User: I want to learn what makes an antibody better against this glutaredoxin from Rhabditida, a small redox enzyme. These are the sequences, numbered sequentially along each chain.
Target: MFMKGTQQEPMCGFSRNVKLILDFHNVKFKDYNVLEDAELREGIKVYSEWPTIPQVYVKSEFVGGCDILVEMHKEGEISDFFDSKGIPNKYGKKD
Starting heavy and light chains: VH: QVQLQESGPGLVKPSQTLSLTCTVSAYSITGPGSLNWIRQHPGKGLEWIGYILNTGRTLYNPSLKSRVTISRDTSKNQFSLKLSSVTAADTAVYYCARLSGRPNYDSWGQGTTLTVSS VL: DIQMTQSPSSLSASVGDRVTITCRASQNIDDNLAWYQQKPGKVPKPLIYSASSLQSGVPSRFSGSGSGTDFTLTISSLQPEDVATYFCHQPIANPYTFGAGTKLELK

Here is the predicted structure of the unmutated complex.
């Protein structure tokens, strides 16, 4: 997850919301703090052509930013999505 | 240069389903970025309808979600809008637009006018 | 929904005037604000992205400032070709929303 701040100390509400969703599902993730590197912040937007932070990737595939993850959470899609990617999560059908 | 062009019927009757198509040139719709539908009512501001990503995932404005479907045809490099149960309130100019890594719509179609009239 | 409130709704100014248009978001959107210019019968044209970054090809008399909830578009010296309607927009939270616009006219 590319975010503002870290998962221990999110520095914006959008990054914090995505972190909270992932933590609720006990999904382990690696965070990259774009506030520490301006070239990273702008470079990831150009690389992905996604205009905003945060950005979530699963197995190198872009999943979405805050808007997508919030919508997936509202629709109850998070567990099934991570199950389909083989990512351990708290409410997955196995375990 | 990425080019977008809307096509559609121009006039539909109330309760019908609007179907619009955006043809994309010089860019693969399986490439990154979001492909958006935006409309502008007569004499009013802009309303975002929704987008489709290169993965096929969609996001819709909650106010329209029950009536909207955005889909794509990768073989024709097109994406489409369906809006069901139209009323006079759906009369607007409809644009397709690409939102890129710079958070702006860097490519717009010319717009197509939809009039809902009996 | 994040409401984008623009003021003023319309504005008359003379060539050479400094023009300021404001946009307020109902929630913190950080720097996730864009400005668009639309002339009658034309498609919207991007001016500013990320609150203060100037789109390529846009005259340097245009500038943007602000973060969080309060944002400003400034034209340092109004030119006749700047007569248009200006919209702010947030592309961060569903639904993506636009301000109602500010119609700028010459005196």
């Amino acid at each position: 997850m590319f975010m503002k701040g870290t998962q221990q100390e999110p520095m914006c509400g959008f990054s914090r919301n995505v972190k909270l969703i992932l933590d609720f599902h006990n999904v382990k993730f690696k965070d990259y703090n774009v506030l520490e590197d301006a070239e990273l912040r702008e470079g990831i937007k150009v690389y992905s052509e996604w205009p905003t932070i945060p950005q979530v990737y699963v197995k190198s595939e872009f999943v979405g930013g805050c808007d997508i993850l919030v919508e997936m959470h509202k629709e109850g899609e998070i567990s099934d999505f991570f199950d389909s990617k083989g990512i351990p999560n708290k409410y997955g059908k196995k375990d | 240069q990425v080019q977008l062009q809307e096509s559609g019927p121009g006039l539909v009757k109330p309760s019908q389903t609007l179907s619009l198509t955006c043809t994309v040139s010089a860019y693969s719709i399986t490439g990154p970025g979001s492909l958006n539908w935006i409309r502008q009512h007569p004499g009013k501001g802009l309303e975002w309808i929704g987008y489709i990503l290169n993965t096929g995932r969609t996001l819709y404005n909650p106010s329209l979600k029950s009536r909207v479907t955005i889909s794509r045809d990768t073989s024709k490099n097109q994406f489409s809008l369906k809006l069901s149960s139209v009323t006079a309130a759906d009369t607007a100019v409809y644009y397709c637009a690409r939102l890129s890594g710079r958070p702006n719509y860097d490519s717009w179609g010319q717009g197509t006018t939809l009039t809902v009239s009996s | 929904d994040i409401q984008m409130t623009q003021s003023p709704s319309s504005l008359s100014a003379s060539v050479g005037d400094r023009v300021t248009i404001t946009c307020r978001a109902s929630q913190n959107i950080d720097d996730n604000l864009a400005w668009y210019q639309q002339k009658p019968g034309k498609v919207p044209k991007p001016l500013i992205y990320s609150a203060s970054s100037l789109q390529s090809g846009v005259p340097s008399r245009f500038s943007g400032s602000g973060s969080g909830t309060d944002f400003t578009l400034t034209i340092s010296s109004l030119q006749p070709e700047d007569v248009a309607t200006y919209f702010c927009h947030q592309p961060i939270a569903n639904p993506y929303t636009f301000g109602a616009g500010t119609k700028l006219e010459l005196k």
How does the starting design sit?

Advisor: I'll mark antibody residues H: or L:; residues without a prefix belong to the target. Nobody has made or tested any of these antibodies, so both the structures and the effects on binding are computed predictions.

In the model, the heavy chain covers a patch that is both greasy and acidic. H:Tyr51 and H:Leu53 lie against Trp50 and Ile68, and H:Tyr51 also hydrogen-bonds to Asp67. H:Leu59 rests on Asp67 and Glu71. H:Arg57 pairs with Glu77 and H:Lys65 with Glu71 and Glu75, while H:Leu99 and H:Pro103 cover Pro51. On the light chain, L:Asp30 and L:Asp31 pair with Lys4, and L:Asp31 also with Arg41. L:Ile92 sits against Phe14 and Thr52, and L:Tyr96 hydrogen-bonds to Asp67.

User: The first step pairs two mutations, H:leucine 99 to valine and L:isoleucine 92 to leucine. The old residues cover Pro51 and the Phe14–Thr52 patch. Is the pair likely to hurt the interaction with the target?

Advisor: Yes, it is predicted to hurt it, so the parent sequence stays as it was. Neither new side chain settles into a reliable position in the model. Both swaps keep a greasy character, so small differences in shape may matter here, but the pair can't show which mutation is responsible.

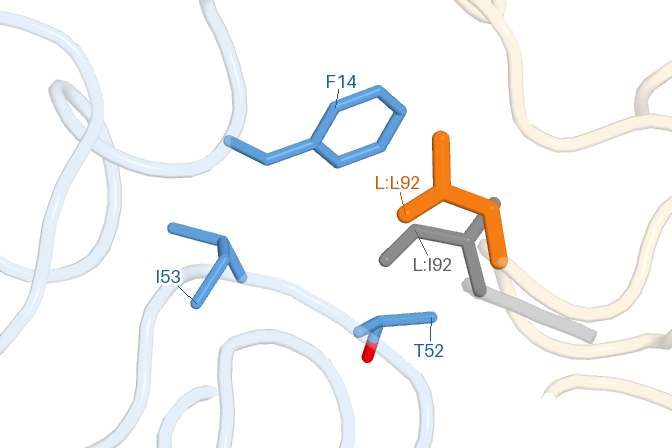
L:isoleucine 92 to leucine, with target residues Phe14, Thr52 and Ile53. Throughout, dashed lines are the polar contacts of just the one model drawn; some don't hold up in repeat predictions, and the text doesn't count them.

User: Next is H:arginine 98 to lysine, in the third heavy-chain loop. The arginine has no steady contact with the target. Does the mutation make this binder stickier?

Advisor: Yes, stickier, by prediction, and lysine 98 is carried into the parent sequence. H:Lys98 itself only grazes Glu49, but the backbone of nearby H:Gly101 now hydrogen-bonds to Glu49. That new bond may account for some of the gain, since the positive charge is unchanged.

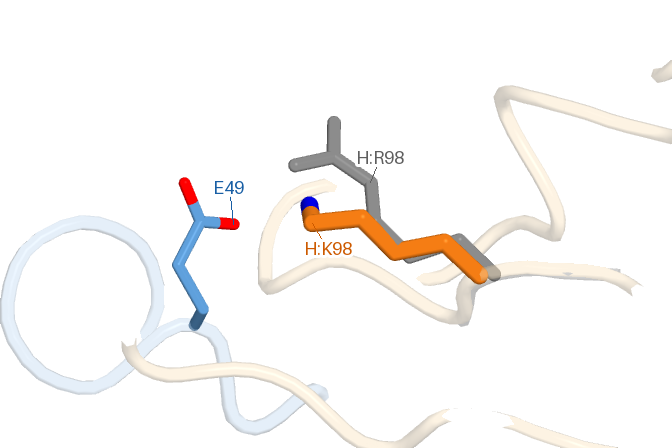
H:arginine 98 to lysine, with target residue Glu49.

User: Now H:threonine 55 to serine, in the second heavy-chain loop, where the threonine has no steady contact. Does this make a weaker binder?

Advisor: Not weaker, just equivalent, according to the predictions, and the parent sequence keeps threonine. Serine doesn't reach the target either. Swapping one small polar residue for another away from the interface plausibly changes little.

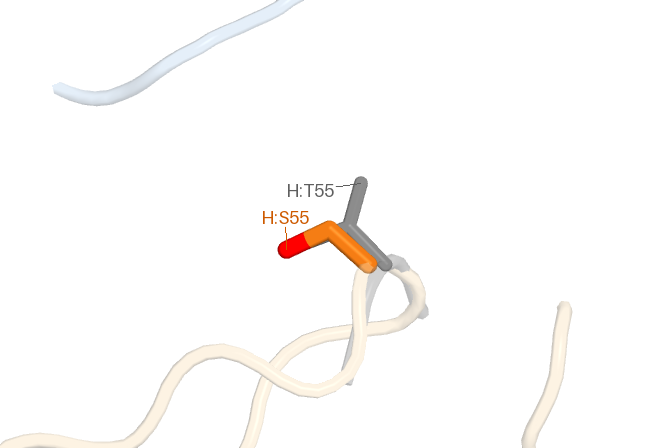
H:threonine 55 to serine, with no target residue close enough to draw.

User: Consider H:tyrosine 51 to arginine. The tyrosine lies against Trp50 and Ile68 and hydrogen-bonds to Asp67. How would you describe the impact on binding?

Advisor: Negative, most likely, so tyrosine stays in the parent sequence. H:Arg51 only grazes Trp50, and the hydrogen bond to Asp67 is gone. Neighbouring H:Arg57 also loses its packing on Ile68. Arginine's charge might have suited Asp67, but the model shows no such contact, and the loss of the aromatic ring's contacts probably costs more.

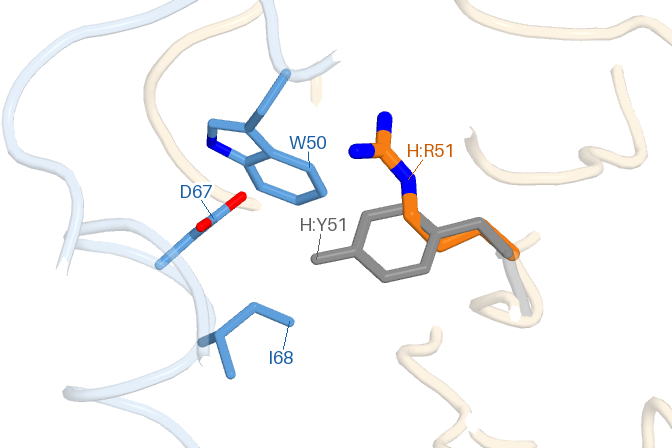
H:tyrosine 51 to arginine, with target residues Trp50, Asp67 and Ile68.

User: Close by, H:leucine 53 to lysine replaces a side chain resting on Trp50 and Ile68. Could you tell me whether that is likely to hurt the interaction?

Advisor: Yes, it likely hurts it, and the parent sequence is unchanged. H:Lys53 still lies along Trp50 but no longer packs on Ile68, and H:Arg57 lets go of Ile68 too. Near Glu49, H:Lys98 gains a salt bridge while H:Gly101 loses its hydrogen bond. The likely problem is a charged group placed where the surface is greasy.

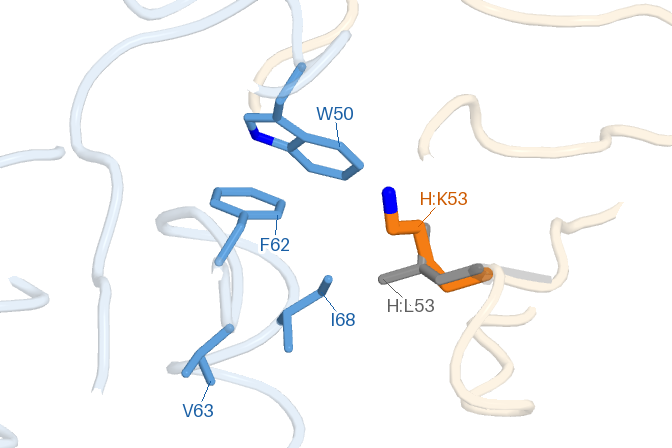
H:leucine 53 to lysine, with target residues Trp50, Phe62, Val63 and Ile68.

User: What about H:glycine 101 to glutamate? This glycine's backbone hydrogen-bonds to Glu49. Does the mutation make the binder stickier?

Advisor: No, less sticky, by prediction, and glycine stays. H:Glu101 packs on Lys45, Val46 and Glu49, and H:Lys98 forms a salt bridge with Glu49, yet the backbone hydrogen bond is lost. Placing a negative side chain beside the negative Glu49 probably outweighs the added contacts.

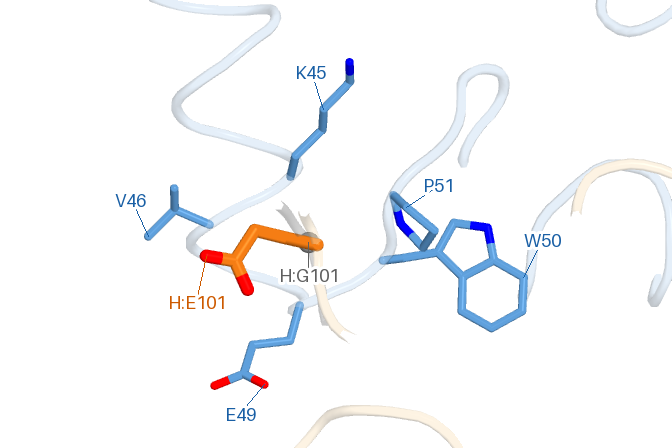
H:glycine 101 to glutamate, with target residues Lys45, Val46, Glu49, Trp50 and Pro51.

User: Then H:leucine 59 to arginine, where the leucine rests on Asp67 and Glu71. With two acids there, would arginine make a weaker binder?

Advisor: Yes, a weaker binder, the predictions say, so leucine stays. That is surprising on paper: H:Arg59 forms a salt bridge with Glu71, hydrogen-bonds to the backbone of Asp67 and still packs on both residues. The light chain gains too, with L:Asp30 against Phe14 and L:Ser50 hydrogen-bonding to Lys45. But H:Tyr51 and H:Arg57 both lose their packing on Ile68, which may be part of the cost. The contacts alone don't settle it.

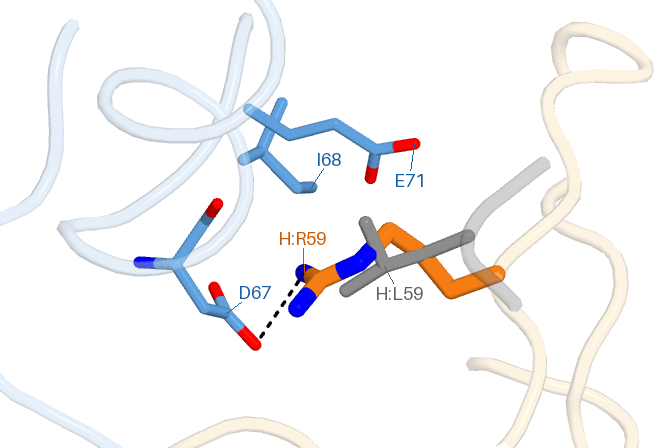
H:leucine 59 to arginine, with target residues Asp67, Ile68 and Glu71.

User: The next step joins H:leucine 99 to histidine with L:asparagine 32 to threonine. The leucine packs on Pro51, and the asparagine brushes Lys4, Phe14 and Thr52. What is the impact on binding?

Advisor: Negative, most likely, and neither mutation is kept. H:His99 still packs on Pro51, and L:Thr32 now packs on Thr52. H:Lys98 gains a salt bridge with Glu49 as H:Gly101 loses its hydrogen bond there. A more polar ring against Pro51 may suit the spot less well than leucine, but the two mutations can't be separated.

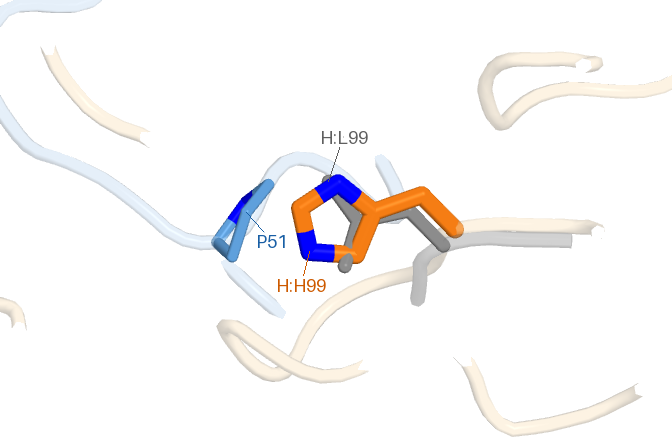
H:leucine 99 to histidine, with target residue Pro51.

User: Take H:leucine 99 to tyrosine by itself, then, with the leucine again packed on Pro51. Is it likely to hurt the interaction?

Advisor: Yes, and the predicted harm is large, so leucine remains. The model finds no dependable position for H:Tyr99. A ring this bulky probably doesn't fit where leucine does.

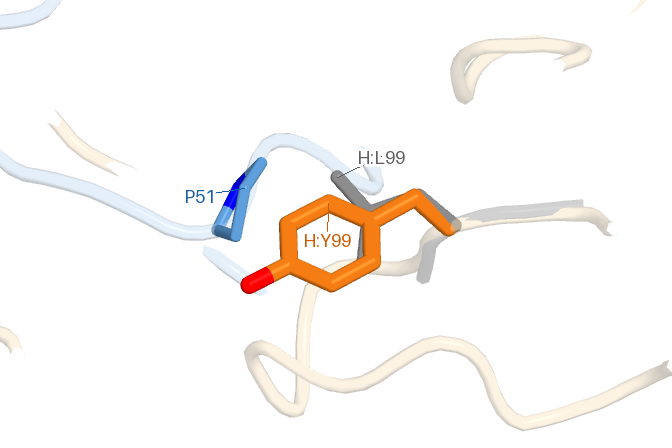
H:leucine 99 to tyrosine, with target residue Pro51.

User: On the light chain, L:isoleucine 92 to valine alters the residue against Phe14 and Thr52. Does that make the binder stickier?

Advisor: No, about equally sticky, by prediction, and isoleucine stays in the parent sequence. L:Val92 packs on the same two residues, and H:Lys98 gains a salt bridge with Glu49. Valine is slightly smaller but just as greasy, which probably explains the close match.

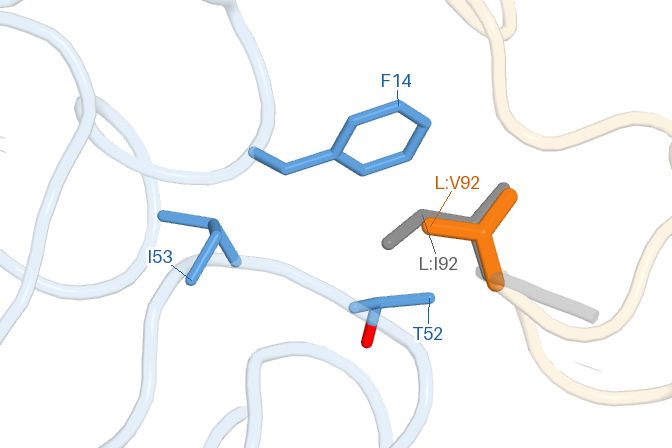
L:isoleucine 92 to valine, with target residues Phe14, Thr52 and Ile53.

User: How about L:tyrosine 96 to tryptophan? The tyrosine packs on Asp67 and hydrogen-bonds to it. Is the result a weaker binder?

Advisor: Not weaker, just equivalent, as modelled, so tyrosine stays. L:Trp96 keeps a hydrogen bond to Asp67 and packs on Trp50. Elsewhere, H:Lys98 pairs with Glu49, H:Ser100 packs on Glu49 and L:Asn32 on Thr52, while H:Leu99 loses Pro51 and H:Gly101 loses its hydrogen bond. These gains and losses may roughly cancel.

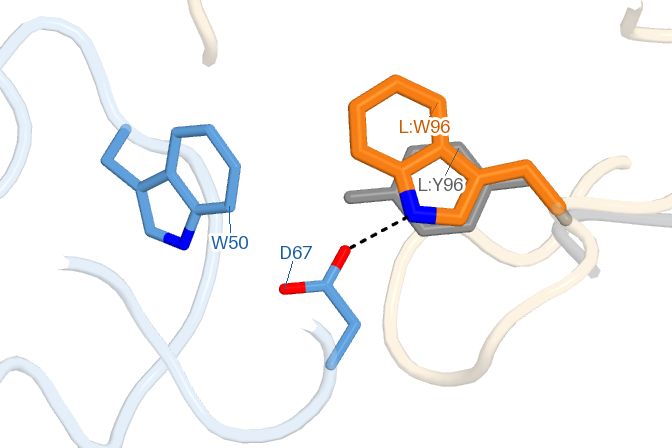
L:tyrosine 96 to tryptophan, with target residues Trp50 and Asp67.

User: Another pair: H:glycine 33 to phenylalanine with L:asparagine 94 to serine. The glycine skims Ser48 and Glu49, and the asparagine skims Asp67 and Glu71. How would you describe the impact?

Advisor: Strongly negative, most likely, and both mutations are dropped. H:Phe33 packs on Glu49, H:Pro32 shifts from Glu49 to Ser48, and H:Gly101 loses its hydrogen bond to Glu49. L:Ser94 now grazes only Asp67. A large ring in place of glycine may crowd this area, though the pair doesn't prove which mutation does the damage.

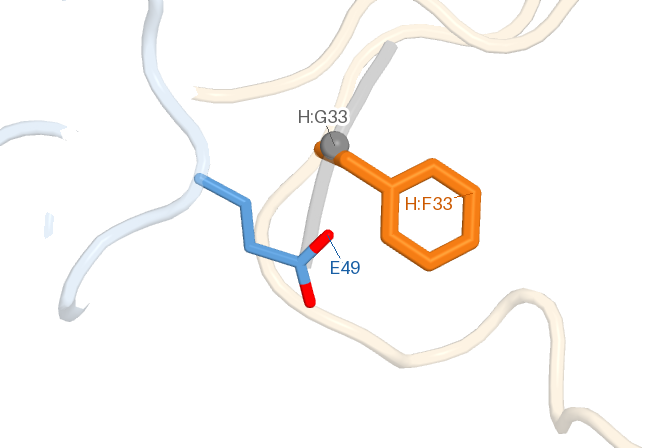
H:glycine 33 to phenylalanine, with target residue Glu49.

User: Now L:isoleucine 29 to leucine together with L:alanine 93 to glycine. Both old residues only skim Phe14. Would this pair hurt the interaction?

Advisor: No, it should actually help, according to the predictions, and both mutations join lysine 98 in the parent sequence. L:Leu29 still skims Phe14, L:Gly93 has no steady contact, and L:Asp30 now also packs on Cys12. That extra contact may contribute, but the credit can't be divided between the two mutations.

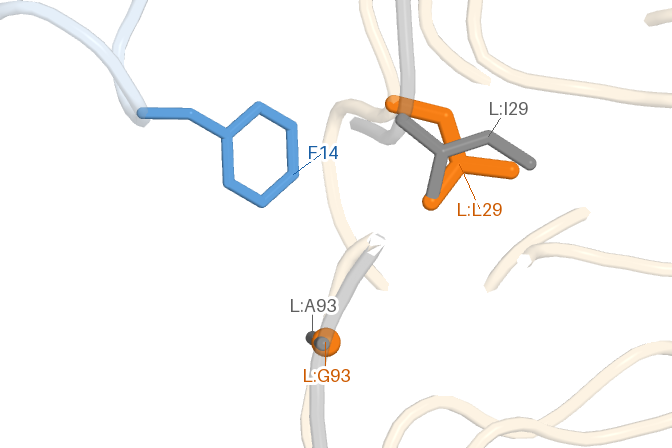
L:isoleucine 29 to leucine and L:alanine 93 to glycine, with target residue Phe14.

User: H:threonine 55 to serine comes up again, now on the updated parent sequence. Threonine still has no steady contact. Is the binder stickier this time?

Advisor: No, about equally sticky, by prediction, so threonine stays. Serine makes no steady contact either, and the light-chain changes don't alter the earlier picture: this position seems too remote for so small a swap to matter.

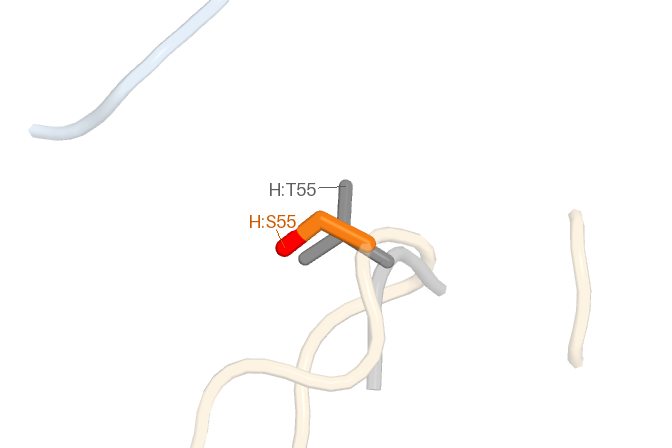
H:threonine 55 to serine on the updated parent sequence, with no target residue close enough to draw.

User: And H:asparagine 104 to glycine, late in the third heavy-chain loop? The asparagine has no steady contact. Does the change make a weaker binder?

Advisor: Not weaker; stronger, in fact, by prediction, and glycine 104 is carried forward. It doesn't touch the target either, so the contacts don't explain the gain. Glycine is smaller and more flexible, which might let the loop settle better.

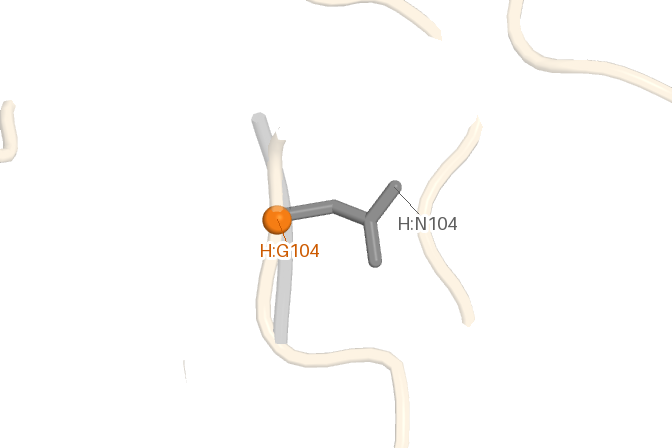
H:asparagine 104 to glycine, with no target residue close enough to draw.

User: Where does that leave the best design, and what does this target want from a binder?

Advisor: The last parent sequence is the best. It carries H:Lys98, H:Gly104, L:Leu29 and L:Gly93, and it is predicted to bind far better than the start, with moderate confidence in the modelled interface.
Final heavy and light chains: VH: QVQLQESGPGLVKPSQTLSLTCTVSAYSITGPGSLNWIRQHPGKGLEWIGYILNTGRTLYNPSLKSRVTISRDTSKNQFSLKLSSVTAADTAVYYCAKLSGRPGYDSWGQGTTLTVSS VL: DIQMTQSPSSLSASVGDRVTITCRASQNLDDNLAWYQQKPGKVPKPLIYSASSLQSGVPSRFSGSGSGTDFTLTISSLQPEDVATYFCHQPIGNPYTFGAGTKLELK

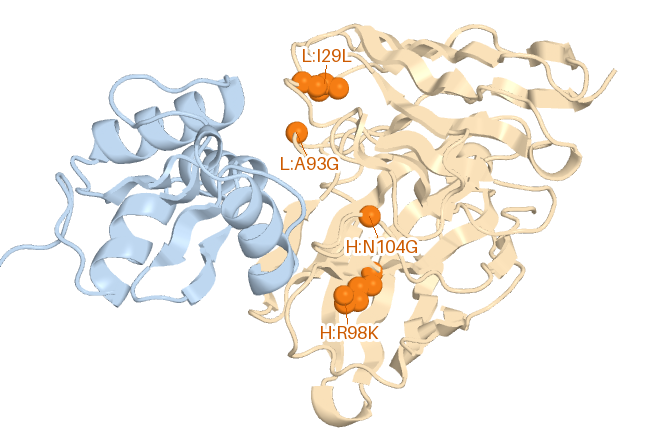
The whole final complex, target pale blue and binder pale orange, with the side chains that differ from the start as orange spheres.

The predictions favor a greasy centre with matched charges around it. Against Trp50 and Ile68, they favor tyrosine at H:51, which also bonds to Asp67, and leucine at H:53; a charged replacement loses ground at either position. Leucine at H:59 is favored over arginine, even though arginine gains a salt bridge. At H:99, facing Pro51, leucine is the safest choice: tyrosine fares far worse, while valine and histidine were only tried alongside other mutations.

Near Glu49, keep glycine at H:101 and avoid adding negative charge; lysine at H:98 is favored over arginine. On the light chain, L:92 wants a compact greasy residue, with isoleucine and valine equivalent and leucine unresolved. L:96 accepts tyrosine or tryptophan, both of which bond to Asp67.

The charged partners H:Arg57, H:Lys65, L:Asp30 and L:Asp31 suit the oppositely charged target residues they meet, though none was varied. Be wary of bulk at H:33, where the evidence comes from a pair. Finally, residues that don't touch the target can still matter: H:104 favors glycine, while H:55 accepts threonine or serine.